The starting design is an 85-residue minibinder set against a 3D domain-containing protein from Verrucomicrobiota.

Target sequence: MENEPGAPGKKNALGTNLKYGTVRSAAADWSKYPVGTKFKIKGLPHTYIVDDYGSALVGTNTIDIYHPTLSTMKKWGTRKAEITVIQWGDWERTLNVLKGRTRYNHTRRMYYAAKAKVESGKVAKN

Starting binder: QELLEKPPEPDVSIIDLSKAPKEPGESKSYPLDVTATVDGKPRKARLHVDLENRNGYTRVSLRVRLVDDDEPDDDLIGPRAYVPQ

Structure prediction before any mutation:
């Protein structure tokens, strides 16, 4: 079985490096948070950017945040948190990336859900 | 000579990388019964450890559900990490 498209080894779904600085990588359902969406988590100083996905997230409001080590990952655990979107991502970029990956069930589901939203005009924008 | 080896922290032993799928692109999950603290009180919870083979890395994700919670969690934020294979 091949790896997910655009996700070689330790890279985000765009094939670029995972971020863990003042801007940090996050994974989400791209039909809900288009690629490039930036958000804040209440009480934390970092900015998070949606640049990844995963099959377990499709159809959910769950967001995963990247951690460079198991130790930092375990300290986060799993928690409910308030987020504020500070900049919505790019729906056309999202559709273009997903369109090339529809051979996989989870990316196809995101593609058609996002496409329907864009065509209906009911998408979150800046 | 310093031979003081700490036993593994419990949070390290929770993640069992030997369960990771061997075929790239495959995912597996296993549950654990854990105690979470909610509003200062211990609550029984089920932790799912999700492992995905990412071509030379194992992606680890954690999901938690309270055992006695009838309301599904929305807006859950979980962690993920990548561990070399």
């Amino acid at each position: 079985m091949e790896n997910e498209p655009g996700a070689p080894g330790k890279k985000n779904a765009l094939g670029t490096n995972l971020k863990y600085g003042t801007v940090r990588s996050a994974a989400a359902d791209w039909s809900k948070y288009p690629v490039g969406t930036k958000f804040k988590i209440k009480g934390l100083p970092h900015t998070y950017i949606v640049d990844d996905y995963g099959s377990a997230l499709v159809g959910t409001n769950t967001i995963d945040i990247y951690h460079p080590t198991l130790s930092t990952m375990k300290k986060w655990g799993t928690r409910k948190a308030e987020i504020t979107v500070i900049q919505w991502g790019d729906w056309e970029r999202t559709l273009n990336v997903l369109k090339g990956r529809t051979r996989y069930n989870h990316t196809r589901r995101m593609y058609y859900a996002a496409k329907a939203k864009v065509e209906s005009g009911k998408v979150a924008k800046n | 000579q310093e031979l003081l080896e700490k036993p593994p922290e419990p949070d390290v032993s929770i993640i069992d990388l030997s369960k990771a799928p061997k075929e790239p692109g495959e995912s597996k999950s296993y549950p654990l019964d854990v105690t979470a603290t909610v509003d200062g009180k211990p609550r029984k919870a089920r932790l799912h450890v999700d492992l995905e083979n990412r071509n030379g890395y194992t992606r680890v994700s954690l999901r938690v559900r309270l055992v006695d919670d009838d309301e599904p969690d929305d807006d859950l934020i979980g962690p993920r990490a990548y561990v070399p294979q």

The binder's fifth strand forms backbone hydrogen bonds with target Ile63, Ile65, His67 and Arg79. Its fourth strand lies against target Leu70 and Met73, and several binder arginines meet acidic target residues.

Every structure and binding verdict here comes from computation, not experiment. Each design changes the parent, the best binder so far, and replaces it only if predicted to be better.

## Design 1: R54Y

Which label fits R54Y: beneficial, detrimental or neutral?

Prediction: Detrimental. In the parent, binder loop residue Arg54 forms a salt bridge with target Glu4 and hydrogen bonds to the target backbone at Ala7, Gly9 and Lys11. Uncharged tyrosine cannot form that bridge, but the variant has no reliable placement, leaving the cause uncertain.

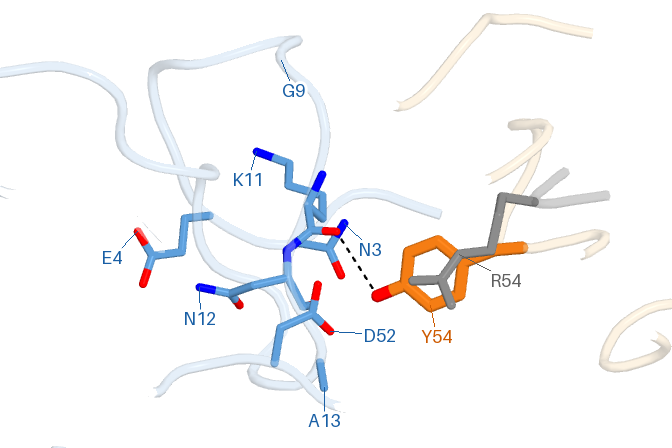
R54Y near target Glu4, Gly9 and Lys11, with the old side chain gray, the new one orange and target residues blue. Each close-up shows one of several predicted models, with close polar atoms joined by dashes; some don't hold up in repeat predictions, and the text doesn't count them.

## Design 2: I77G

Would I77G tighten or loosen the grip on the target?

Prediction: Loosen it greatly. Ile77, on the binder's fifth strand, nestles among target Ile41, Ile65, Trp76 and Ala81. Glycine probably leaves this hydrophobic pocket empty and the strand more flexible. No convincing binding arrangement emerges.

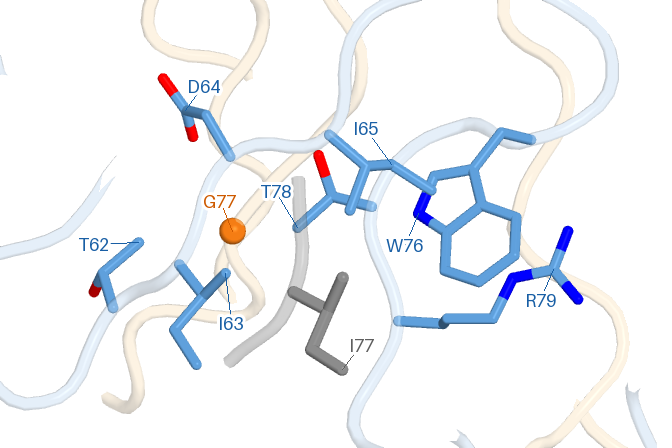
I77G overlaid on the parent's pose, near target Ile63, Ile65 and Trp76.

## Design 3: L4V

Does L4V improve binding, or is it a liability?

Prediction: Neither; it's neutral. Leu4, near the binder's N-terminus, has no lasting target contact, and valine only grazes target Arg79 and Lys80. Binder Pro7 picks up target Gly77, to no evident benefit.

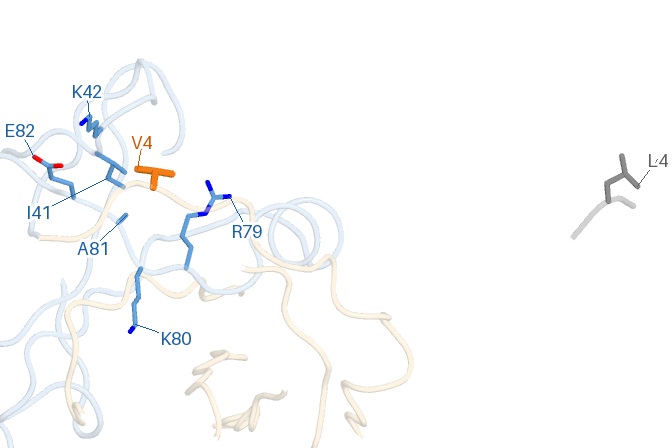
L4V near target Arg79 and Lys80, with the parent overlaid on the new pose.

## Design 4: L76F

Does L76F affect how well the binder holds the target?

Prediction: It doesn't appear to. Leu76, on the binder's fifth strand, touches target Thr78 and bonds backbone to backbone with target Ile63. Phenylalanine rests on target Arg79 and Lys80 instead, apparently an even trade.

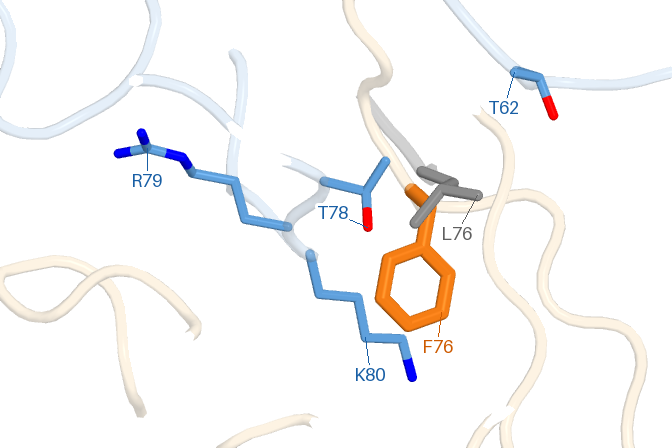
L76F beside target Thr78, Arg79 and Lys80.

## Design 5: D73E and I77S

Are D73E and I77S together beneficial, detrimental or neutral?

Prediction: Strongly detrimental, with no dependable pose. Binder Asp73 only brushes target Lys80, and glutamate keeps its charge. Small, polar serine in Ile77's hydrophobic pocket is the likelier culprit, though the pair cannot be separated.

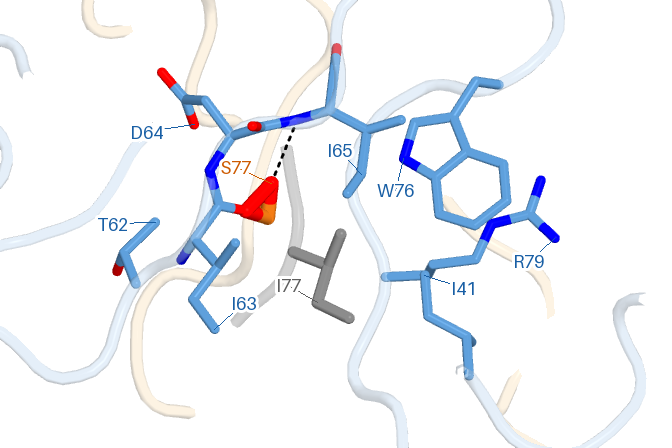
I77S near target Ile41, Ile65 and Trp76.

## Design 6: D75L

Would D75L make the grip tighter or looser?

Prediction: Much tighter. Binder loop residue Asp75 only skims the target. Leucine settles against target Asn61, Ile63 and Ile83 and forms a backbone hydrogen bond with target Ala81. This largely nonpolar patch probably welcomes a hydrocarbon side chain more than a charge.

Elsewhere, binder Asp69 gains a salt bridge to target Lys80, and binder Ser61 a hydrogen bond to target Asp64. This design becomes the parent.

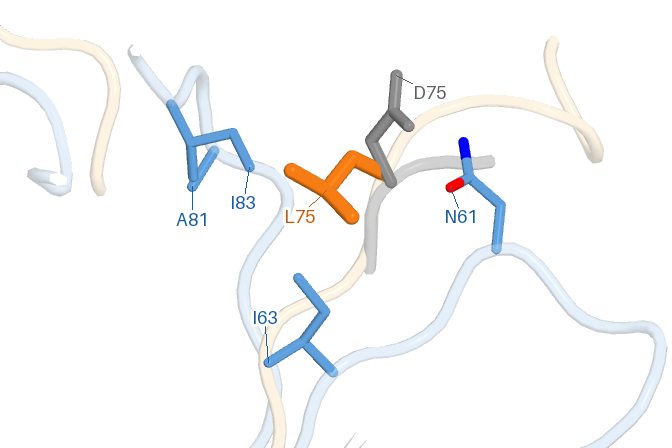
D75L beside target Asn61, Ile63, Ala81 and Ile83.

## Design 7: I15V

Is I15V an improvement or a liability?

Prediction: Neither. Binder loop residue Ile15 leans on target Lys74, and the shorter valine loses that contact. It seems to contribute little.

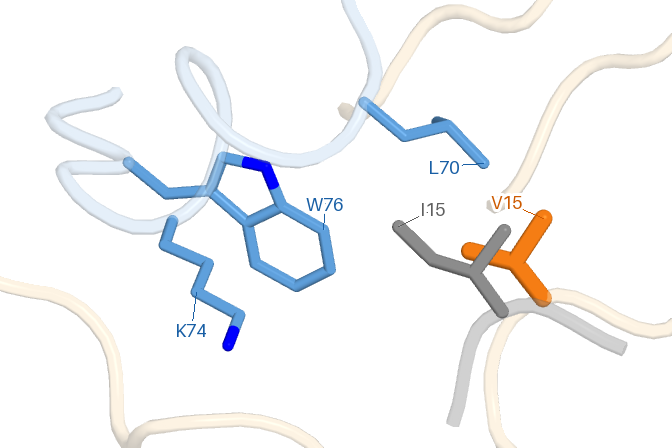
I15V near target Leu70, Lys74 and Trp76.

## Design 8: I77T

Does I77T make a difference to binding?

Prediction: It seems to: binding weakens sharply, and the binder cannot be placed reliably. Threonine is branched like isoleucine, but smaller and polar. It probably suits the pocket lined by target Ile41, Ile65 and Trp76 poorly.

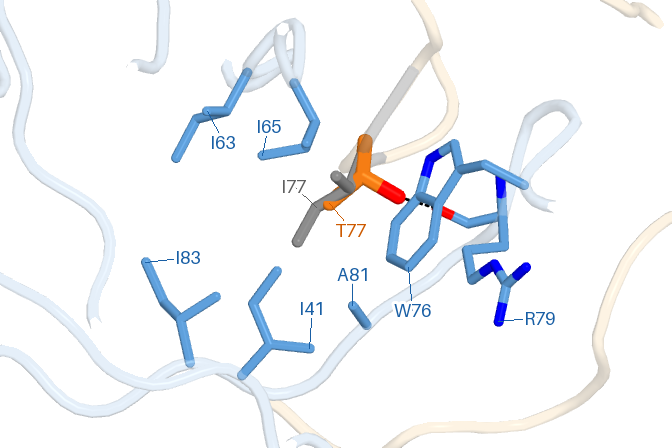
I77T among target Ile41, Ile65, Trp76 and Ala81.

## Design 9: D69N and L76Y

Do D69N and L76Y count as beneficial, detrimental or neutral?

Prediction: Neutral. Asparagine removes binder Asp69's salt bridge to target Lys80. Binder Tyr76 loses contact with target Thr78 but still touches Lys80 and keeps the backbone bonds to target Asn61 and Ile63. Position 76 again appears to tolerate an aromatic ring.

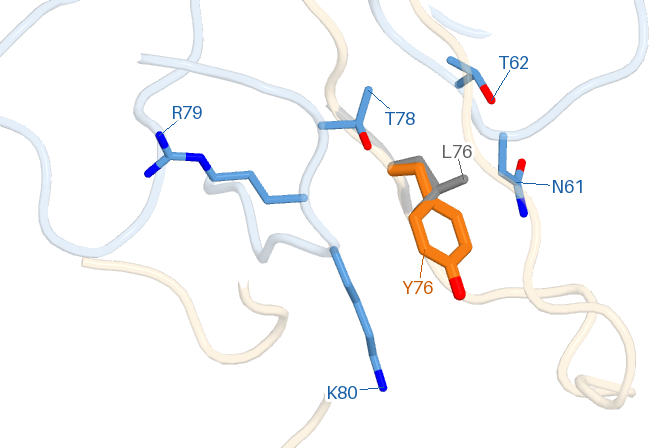
L76Y beside target Asn61, Thr78 and Lys80.

## Design 10: P7F

Would P7F tighten the hold or loosen it?

Prediction: Neither, likely. Binder Pro7 rests on target Arg79, whereas phenylalanine lies against target Thr78 and bonds to its backbone. Binder Val64 loses its own bond to Thr78, and binder Lys6 nears the like-charged Arg79, so gains and losses may cancel.

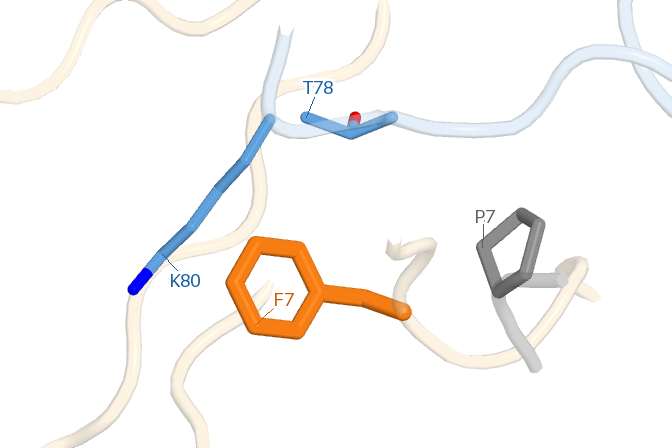
P7F near target Thr78 and Lys80, with the parent overlaid on the new pose.

## Design 11: D69H

Does D69H help binding, or is it a liability?

Prediction: It's a liability. Histidine in this binder loop gives up the salt bridge to target Lys80, and binder Leu75 slips off target Asn61. Design 9 loses the same bridge without harm, so charge alone is an incomplete explanation. The bulkier ring may disturb the loop.

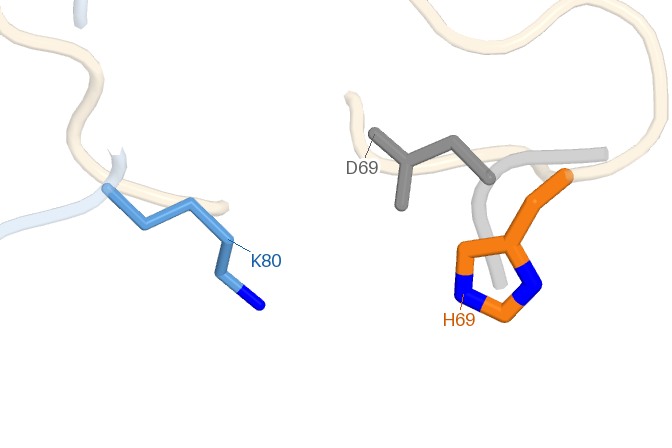
D69H near target Lys80.

## Design 12: I77A

Does I77A affect binding?

Prediction: It seems to: binding weakens greatly. Alanine keeps the backbone bonds to target Trp76 and Arg79 and still touches Trp76, but no longer reaches target Ile41, Ile65 or Ala81. Being nonpolar is apparently not enough here; the side chain must also fill the pocket.

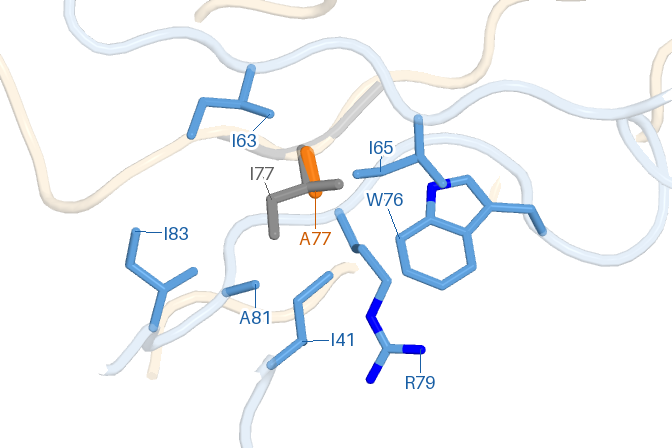
I77A among target Ile41, Ile65, Trp76 and Ala81.

## Design 13: E5G and R80S

Which label suits E5G with R80S: beneficial, detrimental or neutral?

Prediction: Beneficial. Glycine removes binder Glu5's faint contact with target Arg79. On the binder's fifth strand, Ser80 gives up arginine's salt bridges to target Asp52 and Asp64, but hydrogen bonds to Asp64 and keeps the backbone pairing with target Ile65 and His67.

Binder Ser27, Asp50 and Glu52 gain contacts at target Ser55 and Ala56. A smaller residue may let the surfaces settle differently, but neither change can be credited alone. Both pass into the new parent.

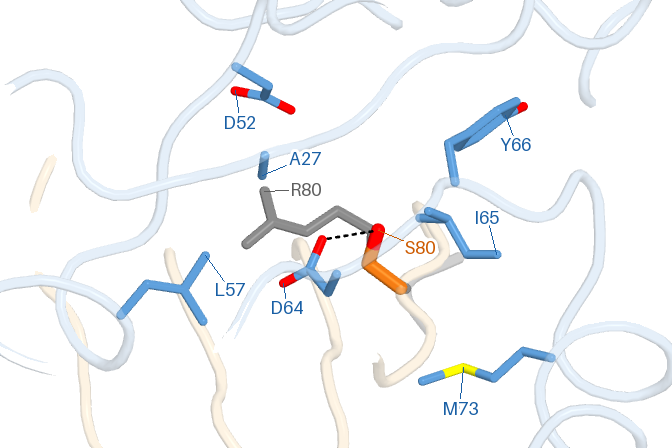
R80S near target Asp52, Asp64 and Ile65.

## Design 14: P8V

Would P8V tighten or loosen the grip?

Prediction: Tighten it. Pro8, on the binder's first strand, makes no stable target contact, while valine bonds backbone to backbone with target Thr78. Valine favors strands and has the backbone NH that proline lacks, which may help this segment lie along the target.

Binder Gly5 also pairs with target Lys80, and binder Leu4 reaches target Leu44 and Ala81. This design becomes the parent.

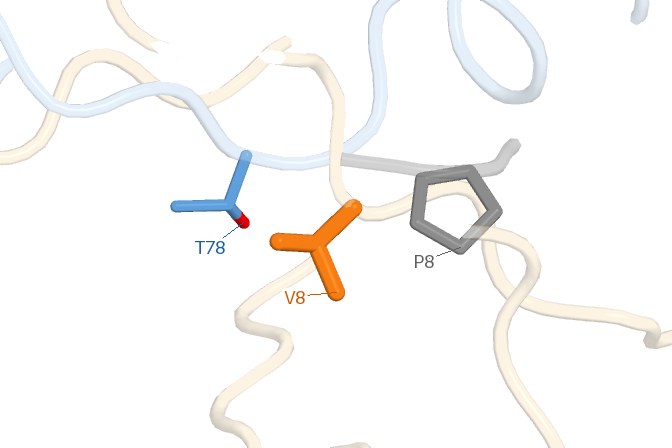
P8V beside target Thr78.

## Design 15: V60M

Does V60M improve binding or hinder it?

Prediction: It hinders it. Val60, on the binder's fourth strand, touches target Leu70 and Met73; methionine keeps only Met73. Binder Gly5 and Val8 also lose their backbone bonds to the target. Compact valine probably fits this helical surface better than a long, flexible chain.

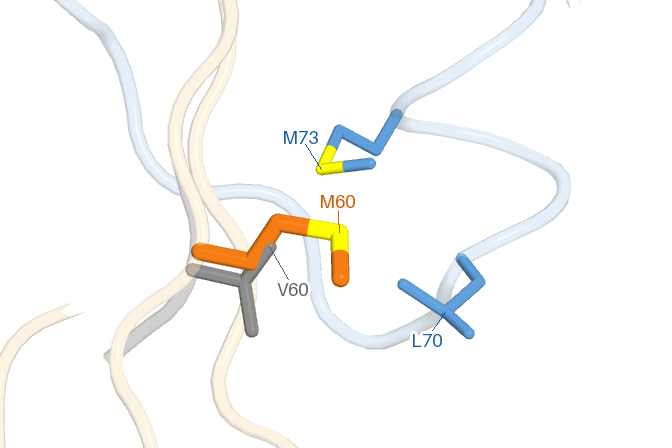
V60M beside target Leu70 and Met73.

## Design 16: P10L

Does P10L alter how well the binder binds?

Prediction: It seems to: binding weakens. Binder Pro10 only grazes target Lys74 and Gly77, and leucine grazes just Lys74. However, binder Leu4 loses target Leu44 and Arg79, and binder Glu9 loses target Lys75. Proline's rigidity may help position the N-terminal segment.

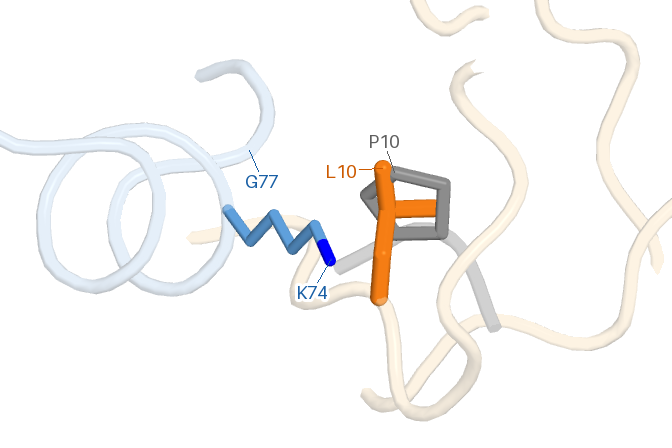
P10L near target Lys74 and Gly77.

## Design 17: R59N

Is R59N beneficial, detrimental or neutral?

Prediction: Neutral. In this parent, Arg59 on the binder's fourth strand forms salt bridges with target Asp52 and Asp64. Asparagine makes no lasting contact, while binder Pro79 gains one with target His67. The contacts do not explain why losing the bridges costs so little.

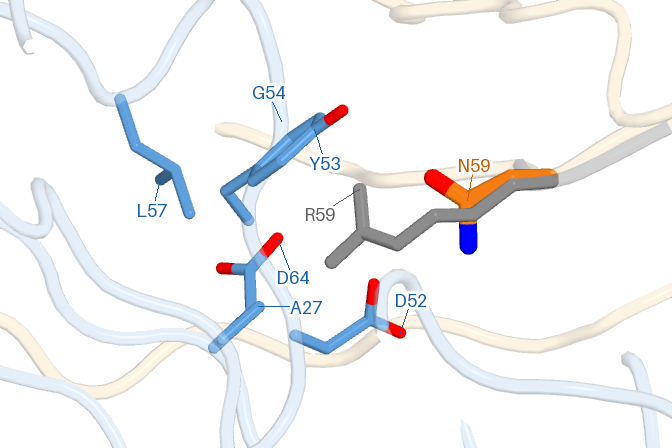
R59N near target Asp52 and Asp64.

## Design 18: P10R and D50S

Would P10R with D50S strengthen or loosen the hold?

Prediction: Loosen it greatly. Binder Arg10 finds no stable partner, and binder Ser50 only brushes target Ala56, where aspartate rested. Binder Leu4 again leaves target Leu44 and Arg79, and also Ala81. That echoes P10L and fits a structural role for proline, though D50S may contribute.

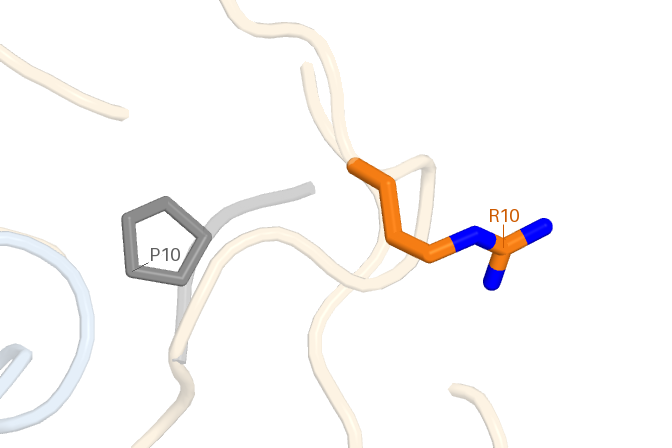
P10R with the parent overlaid on the new pose and no target residue close enough to draw.

## Design 19: E26K and R54K

Do E26K and R54K improve binding, or are they a liability?

Prediction: They're a liability. Binder Lys26 loses glutamate's faint contact with target Tyr104. In this parent, binder Arg54 forms a salt bridge with target Asp52 and bonds to the backbone of target Tyr53; lysine only skims both. Together with R54Y, this suggests arginine's multiple hydrogen-bond donors matter, although E26K may share the cost.

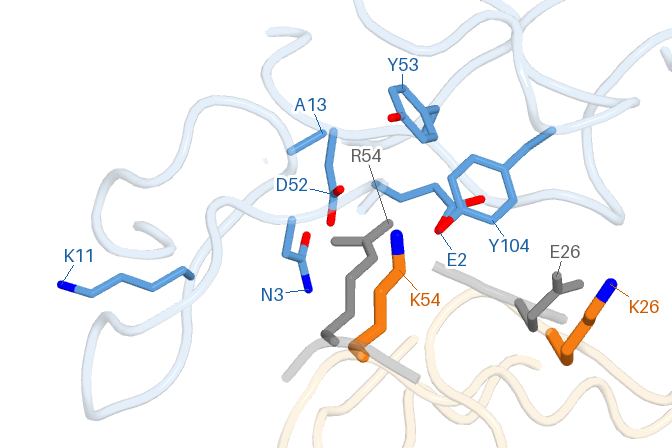
R54K and E26K near target Asp52, Tyr53 and Tyr104.

## What the target wants

Design 14, carrying E5G, P8V, D75L and R80S, is the best overall. It has a confidently modelled interface and is predicted to bind far better than the start.

Final binder: QELLGKPVEPDVSIIDLSKAPKEPGESKSYPLDVTATVDGKPRKARLHVDLENRNGYTRVSLRVRLVDDDEPDDLLIGPSAYVPQ

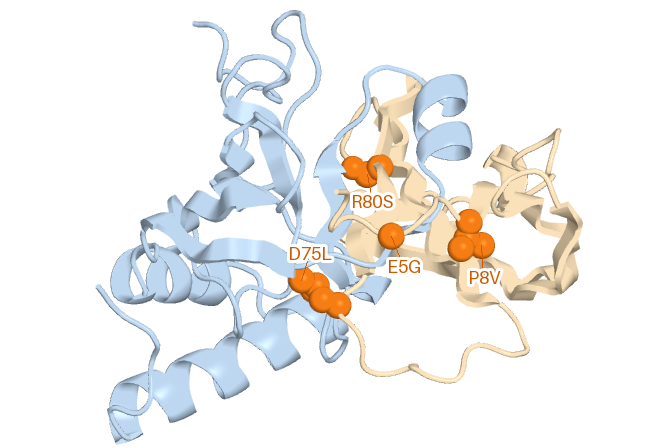
The final complex, with the target pale blue, the binder pale orange and side chains that differ from the start as orange spheres.

The predictions favor hydrophobic anchors beside backbone pairing. Binder position 77 wants isoleucine's nonpolar bulk against target Ile41, Ile65 and Trp76, and position 75 wants leucine against target Ile63 and Ile83. Binder position 60 prefers compact valine against target Leu70 and Met73, and valine at binder position 8 allows pairing with target Thr78.

They also favor keeping binder Pro10 and Arg54, and support Gly5 and Ser80 as a pair. Binder position 76 accepts aromatic rings, and Arg59's salt bridges appear dispensable. The main thing to avoid is a small or polar residue at binder position 77, along with a return to aspartate at 75, methionine at 60 or histidine at 69.